# Side chain choices in a minibinder against a STAS/SEC14 domain protein

The target was a STAS/SEC14 domain-containing protein, or possibly one domain of it. The site consisted of a helix bearing hydrophobic side chains and lysines, a second helical stretch bearing an arginine, and the neighboring loops.

Target sequence: MKFFREAEPDIFVATGQLITEQDGQDWVAEYDRLLARDRPMVVIAHAEDRPQPPAGKPMILWMKAHKADLGRLVKQTIYVVVDATERAEMERALPGRAKASPYPMALAASEAEAIAAARRNL

Starting binder, 66 residues: PELIELSESQRDILYIINIVFGVKEAKPVNPFLNKKIVDKEKYEKLKKFIKKKFKIDVDEEDRRFQ

Predicted starting complex, target first:
Amino acid sequence: MKFFREAEPDIFVATGQLITEQDGQDWVAEYDRLLARDRPMVVIAHAEDRPQPPAGKPMILWMKAHKADLGRLVKQTIYVVVDATERAEMERALPGRAKASPYPMALAASEAEAIAAARRNL
Amino acid sequence: PELIELSESQRDILYIINIVFGVKEAKPVNPFLNKKIVDKEKYEKLKKFIKKKFKIDVDEEDRRFQ
């Protein structure tokens, strides 16, 4: 996969740059394949990795259309935020942001910490 | 200040845009969180900001789900 790496069984790290509309469509097609496995999983993302606008449009539509499957299968999405001050600010906002989210959300200081947390949530 | 009521769909699209386009932007971008009643002028300003920065028309995207 171009946009997802399986770090451990059922633990995926979102990777790669999301620049074009095709990138966003490829990302949603790859995530569809993850959901088609029909097994609990955890997705890890890096907070600074942001899609460019063209890629984000298909992602928005896809996430809204798949809220039920995401809520059922994605046990957590963990965002890596290296900066401690930024992470603390995001922690305060997390409960409100999670209400619209299709899956539980958490933060981690590093990818290694995120993978350890993911193991506990599978 | 004029107040408006946002539908669940309108609130939902704002959260999804925030998740997709950057956790880094979450703090300043969505001041309403899950509130139903918001300041109309601030809401319009937020939509303009999202359109300018992310090239996303909030109302257009919300309609595409209907």
């Amino acid at each position: 996969m171009k946009f997802f790496r399986e770090a451990e069984p059922d633990i995926f790290v979102a990777t790669g740059q999301l620049i074009t509309e095709q990138d966003g469509q490829d990302w949603v097609a790859e995530y569809d394949r993850l959901l088609a496995r029909d097994r609990p999983m955890v997705v890890i993302a890096h907070a600074e990795d942001r899609p460019q606008p063209p890629a984000g449009k298909p992602m928005i539509l896809w996430m809204k259309a798949h809220k039920a499957d995401l809520g059922r299968l994605v046990k957590q999405t963990i965002y890596v935020v290296v900066d401690a001050t930024e992470r603390a600010e995001m922690e305060r906002a997390l409960p409100g942001r999670a209400k619209a989210s299709p899956y539980p959300m958490a933060l981690a200081a590093s990818e290694a910490e995120a993978i350890a947390a993911a193991r506990r949530n599978l | 200040p004029e107040l408006i009521e946002l539908s669940e769909s309108q609130r939902d699209i704002l959260y999804i845009i925030n998740i997709v386009f950057g956790v880094k932007e979450a703090k300043p971008v969505n001041p309403f969180l899950n509130k139903k009643i918001v300041d109309k002028e601030k809401y319009e300003k937020l939509k303009k900001f999202i359109k300018k920065k992310f090239k996303i028309d909030v109302d257009e995207e919300d309609r595409r789900f209907q």

Every structure here was predicted, and every binding outcome was inferred from those models without any measurement. Each mutant was built on the best design so far, which I call the baseline, and compared with it. Swaps were always in the binder.

## The flanks of the binder's first helix

At the start, Ile16, Ile17, Val20 and Phe21 in the binder's first helix gathered around the target's Ile60. The first mutant changed Asn30 to Asp in the second helix, where the asparagine had no consistent target partner. Given this swap, the binder was predicted to bind about the same. Asp30 only grazed the target's Arg97, perhaps too lightly to matter. Elsewhere, binder Asn18 and Val23 picked up that arginine, while Val23 left target Tyr79. The start remained the baseline.

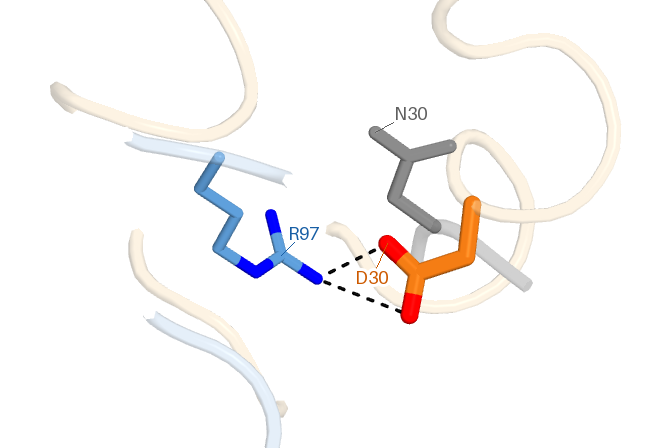
Asn30 to Asp beside target Arg97, with the old side chain gray, the new one orange and the target's residues blue. Dashes in these pictures mark polar contacts in a single prediction; the description keeps to bonds found in a majority of the models.

Next came Glu61 to Lys in the fourth helix, where the glutamate brushed the target's Lys57 and Leu61. The complex was predicted to form less readily, and the swap was dropped. No reliable binding arrangement emerged, though placing a positive charge near target Lys57 plausibly caused repulsion.

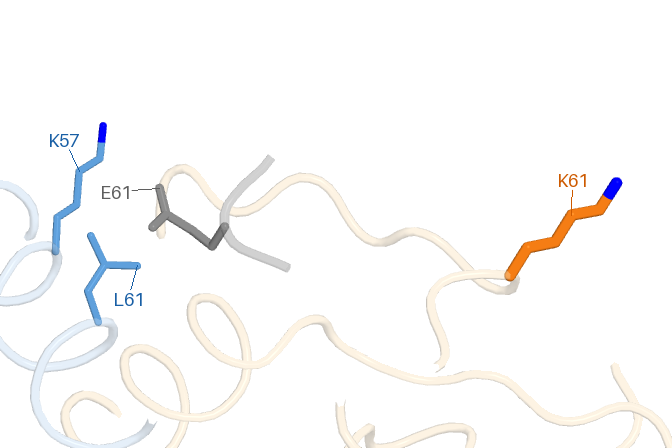
Glu61 to Lys, overlaid on the earlier pose, with target Lys57 and Leu61.

Ile56 to Tyr replaced a loop residue that rested against the target's Lys57 and Ile60. The computed outcome was negative for binding, so Ile56 stayed. The mutant could not be placed with confidence. A long aromatic ring may have fitted poorly where a compact, branched side chain had sat.

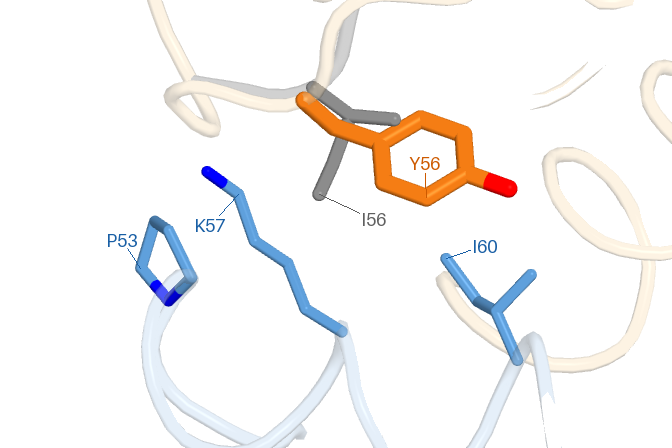
Ile56 to Tyr, overlaid on the earlier pose, with target Pro53, Lys57 and Ile60.

## Around the target's Arg97 and Ala100

Tyr15 to Ala was paired with Glu61 to Ile. The tyrosine, in the first helix, leaned on target Ala100, and the glutamate lightly touched target Lys57 and Leu61. With both swaps the binder was expected to bind worse, and the baseline held. There was no dependable model of the complex to show which swap was responsible.

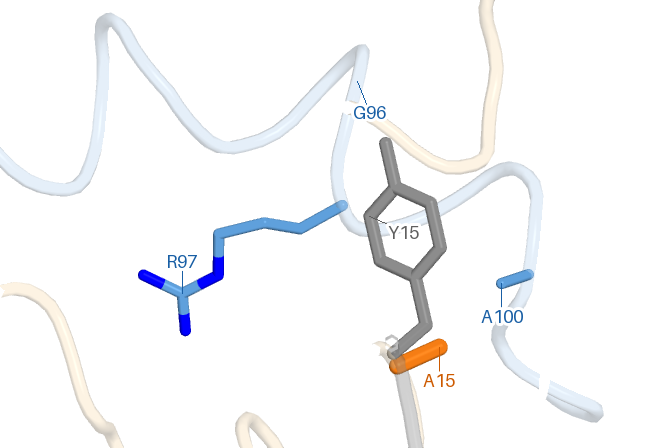
Tyr15 to Ala, overlaid on the earlier pose, with target Gly96, Arg97 and Ala100.

Another mutant combined Tyr15 to Ala with Asn30 to Asp, removing the ring beside target Ala100 and replacing the unpartnered asparagine. This complex was predicted to form far more readily, and the mutant became the baseline.

Ala15 still touched target Ala100, and Asp30 now made a salt bridge with target Arg97. Binder Ser9 and Ile13 gained contacts with target Lys64, although binder Asp12 lost its bridge to that lysine. Since Asp30 alone had made little difference, Ala15 mattered, either by itself or together with Asp30. The smaller side chain probably let the binder settle into a position where the aspartate could reach the arginine.

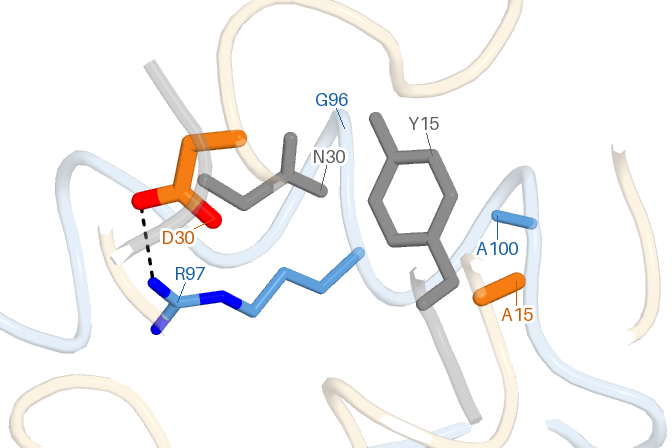
Tyr15 to Ala and Asn30 to Asp, with target Gly96, Arg97 and Ala100.

Ser9 to Asp came with Asn34 to Tyr. Ser9, in the first helix, hydrogen bonded to target Lys64. Asn34, in a loop, hydrogen bonded to the backbone of target Gly96 and lay against target Lys99. The computed effect was strongly negative, and the pair was discarded. The binder's placement was uncertain, but tyrosine would be unlikely to reproduce the backbone bond of a short amide. Neither swap was tested separately.

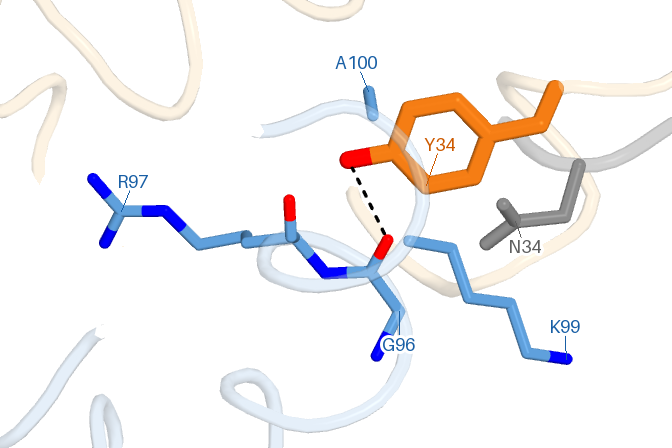
Asn34 to Tyr, with target Gly96, Arg97, Lys99 and Ala100.

Asn34 to His and Ile56 to Glu changed that same partner of target Gly96 and Lys99, plus a loop residue that by now only skimmed target Ile60. Given these swaps, the binder was predicted to bind far worse, and neither was kept. No trustworthy pose resulted. Histidine may have disturbed the backbone bond, or glutamate may have been costly beside a hydrophobic surface.

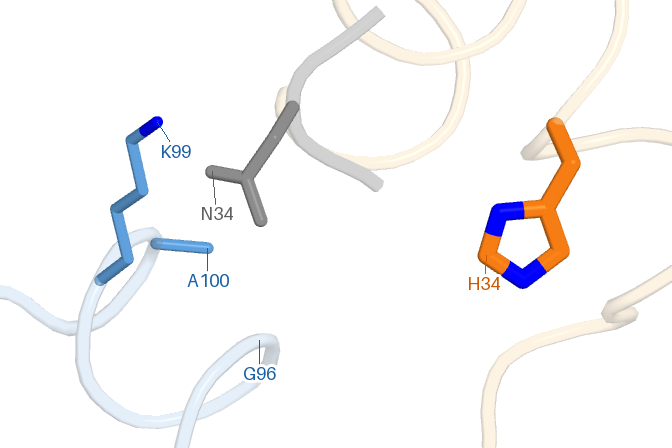
Asn34 to His, overlaid on the earlier pose, with target Gly96, Lys99 and Ala100.

## Along the target helix at Ile60 and Lys64

Ile13 to Trp changed a first-helix residue that sat against target Lys64. The modelled complex was expected to form much more readily, and Trp13 joined the baseline. The indole covered the target's Ile60 and Leu61 as well as Lys64. Binder Asp12 also regained its bridge to that lysine, and binder Phe65 reached target Ala65. The broad ring likely buried hydrophobic surface that isoleucine could not span.

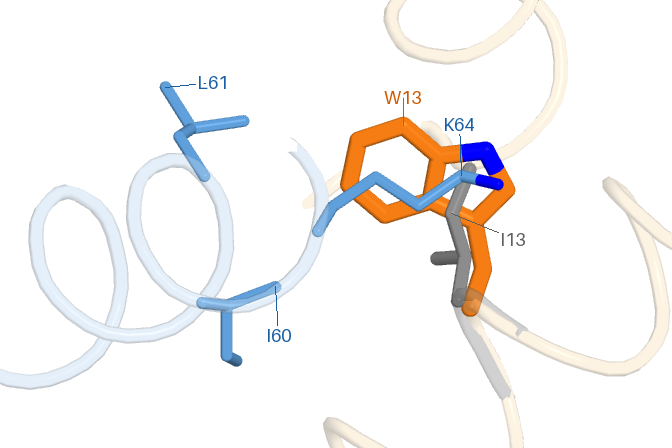
Ile13 to Trp, with target Ile60, Leu61 and Lys64.

Ala15 to Trp and Ile17 to Trp replaced first-helix residues touching target Ala100 and Ile60, respectively. The computed result was strongly negative for binding, leaving the baseline unchanged. Trp15 added contacts with target Lys67 and Pro102, and Trp17 still met target Ile60, so the contacts alone did not explain the loss. Bulk at position 15 may have changed how the helix sat, as suspected for tyrosine, but Trp17 could also have contributed.

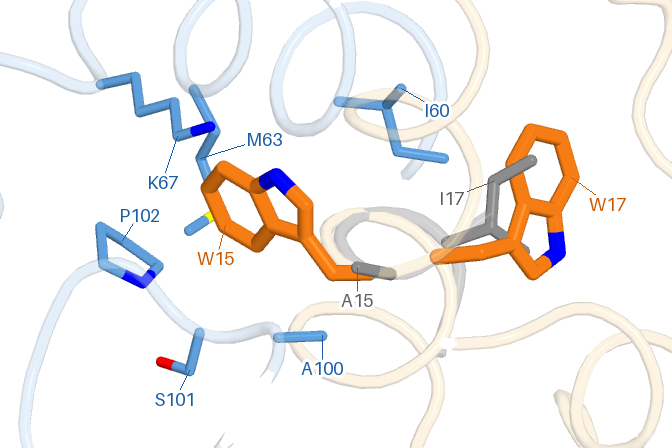
Ala15 to Trp and Ile17 to Trp, with target Ile60, Met63, Lys67, Ala100, Ser101 and Pro102.

Ser9 to Asp was then tried with Trp13 to Phe. The serine hydrogen bonded to target Lys64, while the tryptophan spanned target Ile60, Leu61 and Lys64. This binder was predicted to bind much worse and was set aside. Asp9 formed a salt bridge with the lysine, but binder Asp12 lost its own, and Phe13 fell short of target Leu61. Reduced coverage by the smaller ring was a plausible cause, though it was not isolated.

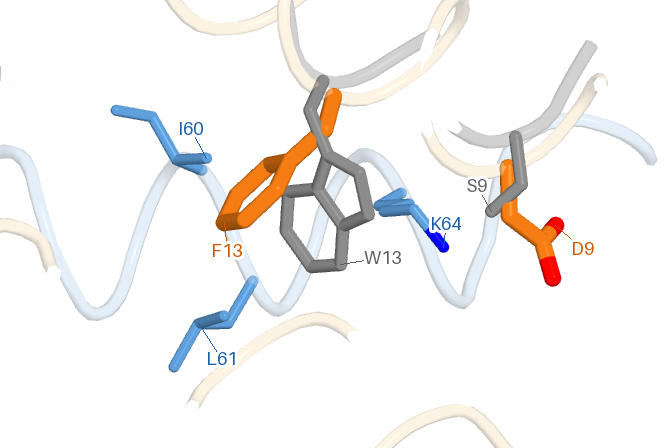
Trp13 to Phe and Ser9 to Asp, with target Ile60, Leu61 and Lys64.

Trp13 to Tyr and Asn34 to Tyr altered both the ring over target Ile60, Leu61 and Lys64 and the loop contact with target Gly96 and Lys99. The complex was predicted to form far less readily, so both original residues stayed. With no convincing pose to inspect, I could only infer that either contact region, or both, had suffered.

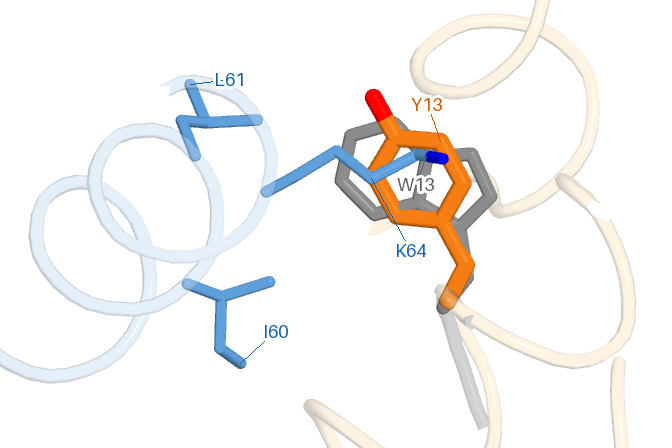
Trp13 to Tyr, overlaid on the earlier pose, with target Ile60, Leu61 and Lys64.

Asp12 to Tyr accompanied Asn34 to Ala. From the first helix, Asp12 bridged to target Lys64 and Lys67, while Asn34 held the backbone of target Gly96. Against the baseline, the computed outcome was heavily negative, and the swaps were dropped. Tyr12 lay against both lysines and hydrogen bonded to the backbone of target Met63, while Ala34 hardly reached Gly96. The new contacts apparently could not make up for the lost salt bridges, the lost loop hydrogen bond, or both.

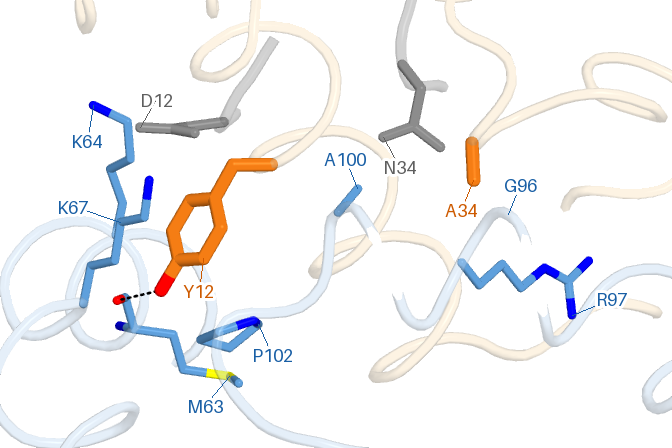
Asp12 to Tyr and Asn34 to Ala, with target Met63, Lys64, Lys67, Gly96, Arg97, Ala100 and Pro102.

## The target's Ile60, Lys64 and Arg97

Ile17 to Tyr and Asp30 to Tyr replaced a contact with target Ile60 and a salt bridge to target Arg97. With these swaps the binder was expected to bind far worse, and the baseline stood. Neither tyrosine found a lasting partner. Binder Val23 also came away from target Arg97, and binder Asn34 from target Lys99. The lost packing and the lost charge pair were both reasonable suspects.

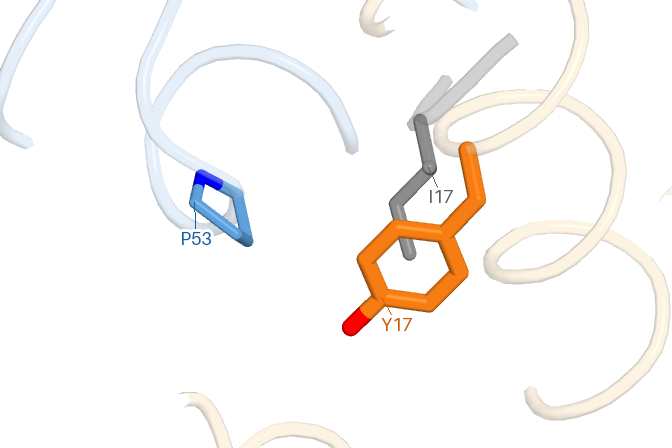
Ile17 to Tyr near target Pro53, with the old binder overlaid on the new pose.

Ser9 to Asp and Asn18 to Glu put two acids on the first helix. Ser9 had hydrogen bonded to target Lys64, and Asn18 only brushed target Arg97. The complex was predicted to form more readily, and both swaps entered the baseline. Asp9 lay against the lysine and formed a salt bridge with it, while Glu18 bridged to the arginine. Matching these positive charges probably helped, although the credit could not be divided between the swaps.

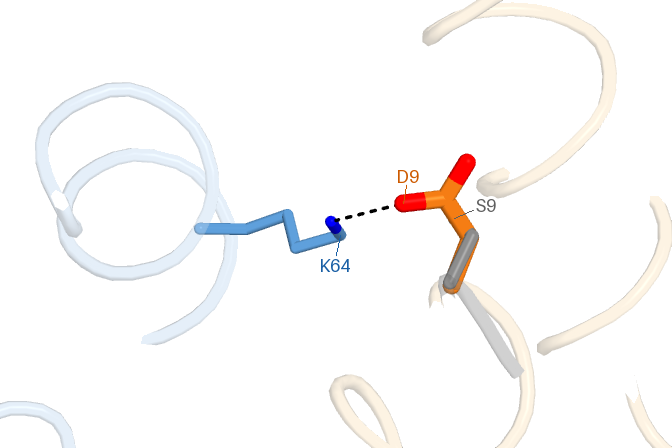
Ser9 to Asp, with target Lys64.

Glu18 to Asp shortened the acid paired with target Arg97, and Lys53 to Met changed a third-helix residue that grazed target Pro53. The computed effect of the pair was strongly negative, so neither carried forward. Asp18 kept the salt bridge and added a backbone hydrogen bond with the arginine, while Met53 remained peripheral. However, binder Asp9, Asp12 and Ile19 lost packing against target Lys64, Lys67 and Met63, respectively. The shorter acid may have pulled the helix out of position, but an effect of Met53 could not be excluded.

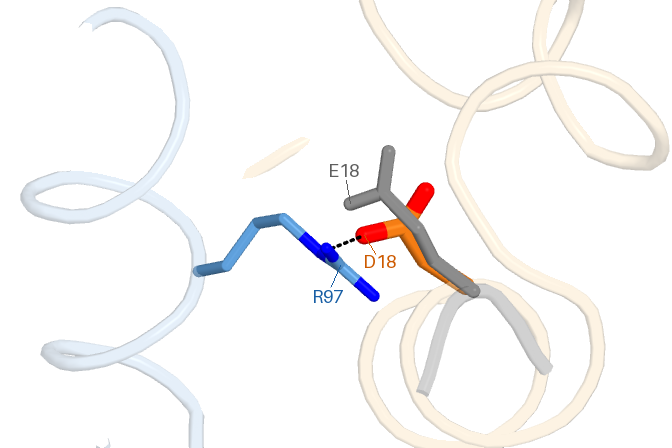
Glu18 to Asp, with target Arg97.

Leu33 to Phe enlarged a loop residue in slight contact with target Arg97. Given this swap, the binder was predicted to bind worse, and Leu33 stayed. Phe33 lay against target Gly96, Arg97 and Ala100, and those added contacts did not explain the decline. The ring might have crowded an arginine already paired with binder Glu18 and Asp30.

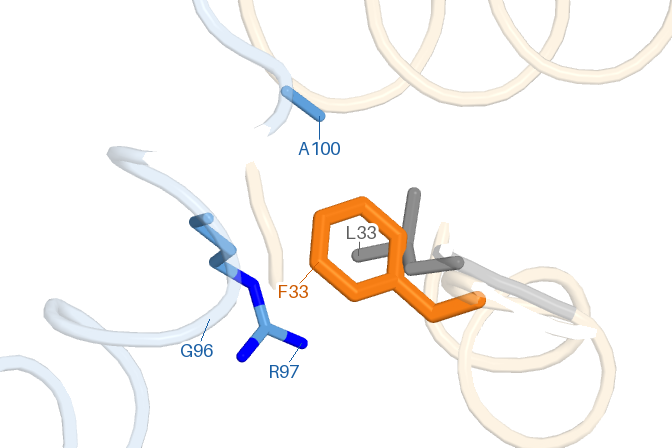
Leu33 to Phe, with target Gly96, Arg97 and Ala100.

## The interface as a whole

The best design carried Ser9 to Asp, Ile13 to Trp, Tyr15 to Ala, Asn18 to Glu and Asn30 to Asp. It was predicted to bind far better than the start, with a confidently modelled interface.

Its sequence: PELIELSEDQRDWLAIIEIVFGVKEAKPVDPFLNKKIVDKEKYEKLKKFIKKKFKIDVDEEDRRFQ

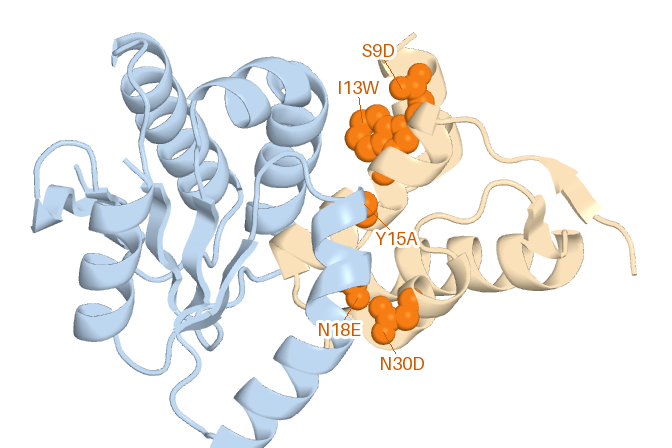
The whole final complex, with the target pale blue, the binder pale orange and the side chains that differ from the start as orange spheres.

The predictions favored a hydrophobic helix face centered on the target's Ile60. Binder Trp13, Ile16, Ile17, Val20 and Phe21 surrounded it, with Ile19 against target Met63. Tryptophan at position 13 had the clearest support from a single swap, whereas position 15, facing target Ala100, did best with a small alanine.

Around that core, the models favored acids opposite the target's positive charges: binder Asp9 and Asp12 at target Lys64, Asp12 also at target Lys67, Glu18 and Asp30 at target Arg97, and Glu61 at target Lys57. They also favored keeping binder Asn34 against the backbone of target Gly96, although its replacements always came with another swap.

The predictions argued against lysine at binder position 61 and against the aromatic rings tried at 33 and 56. With less certainty, because the swaps were paired, they also disfavored bulk at 15 and 17, smaller rings at 13, a shorter acid at 18, and tyrosine in place of the acids at 12 and 30.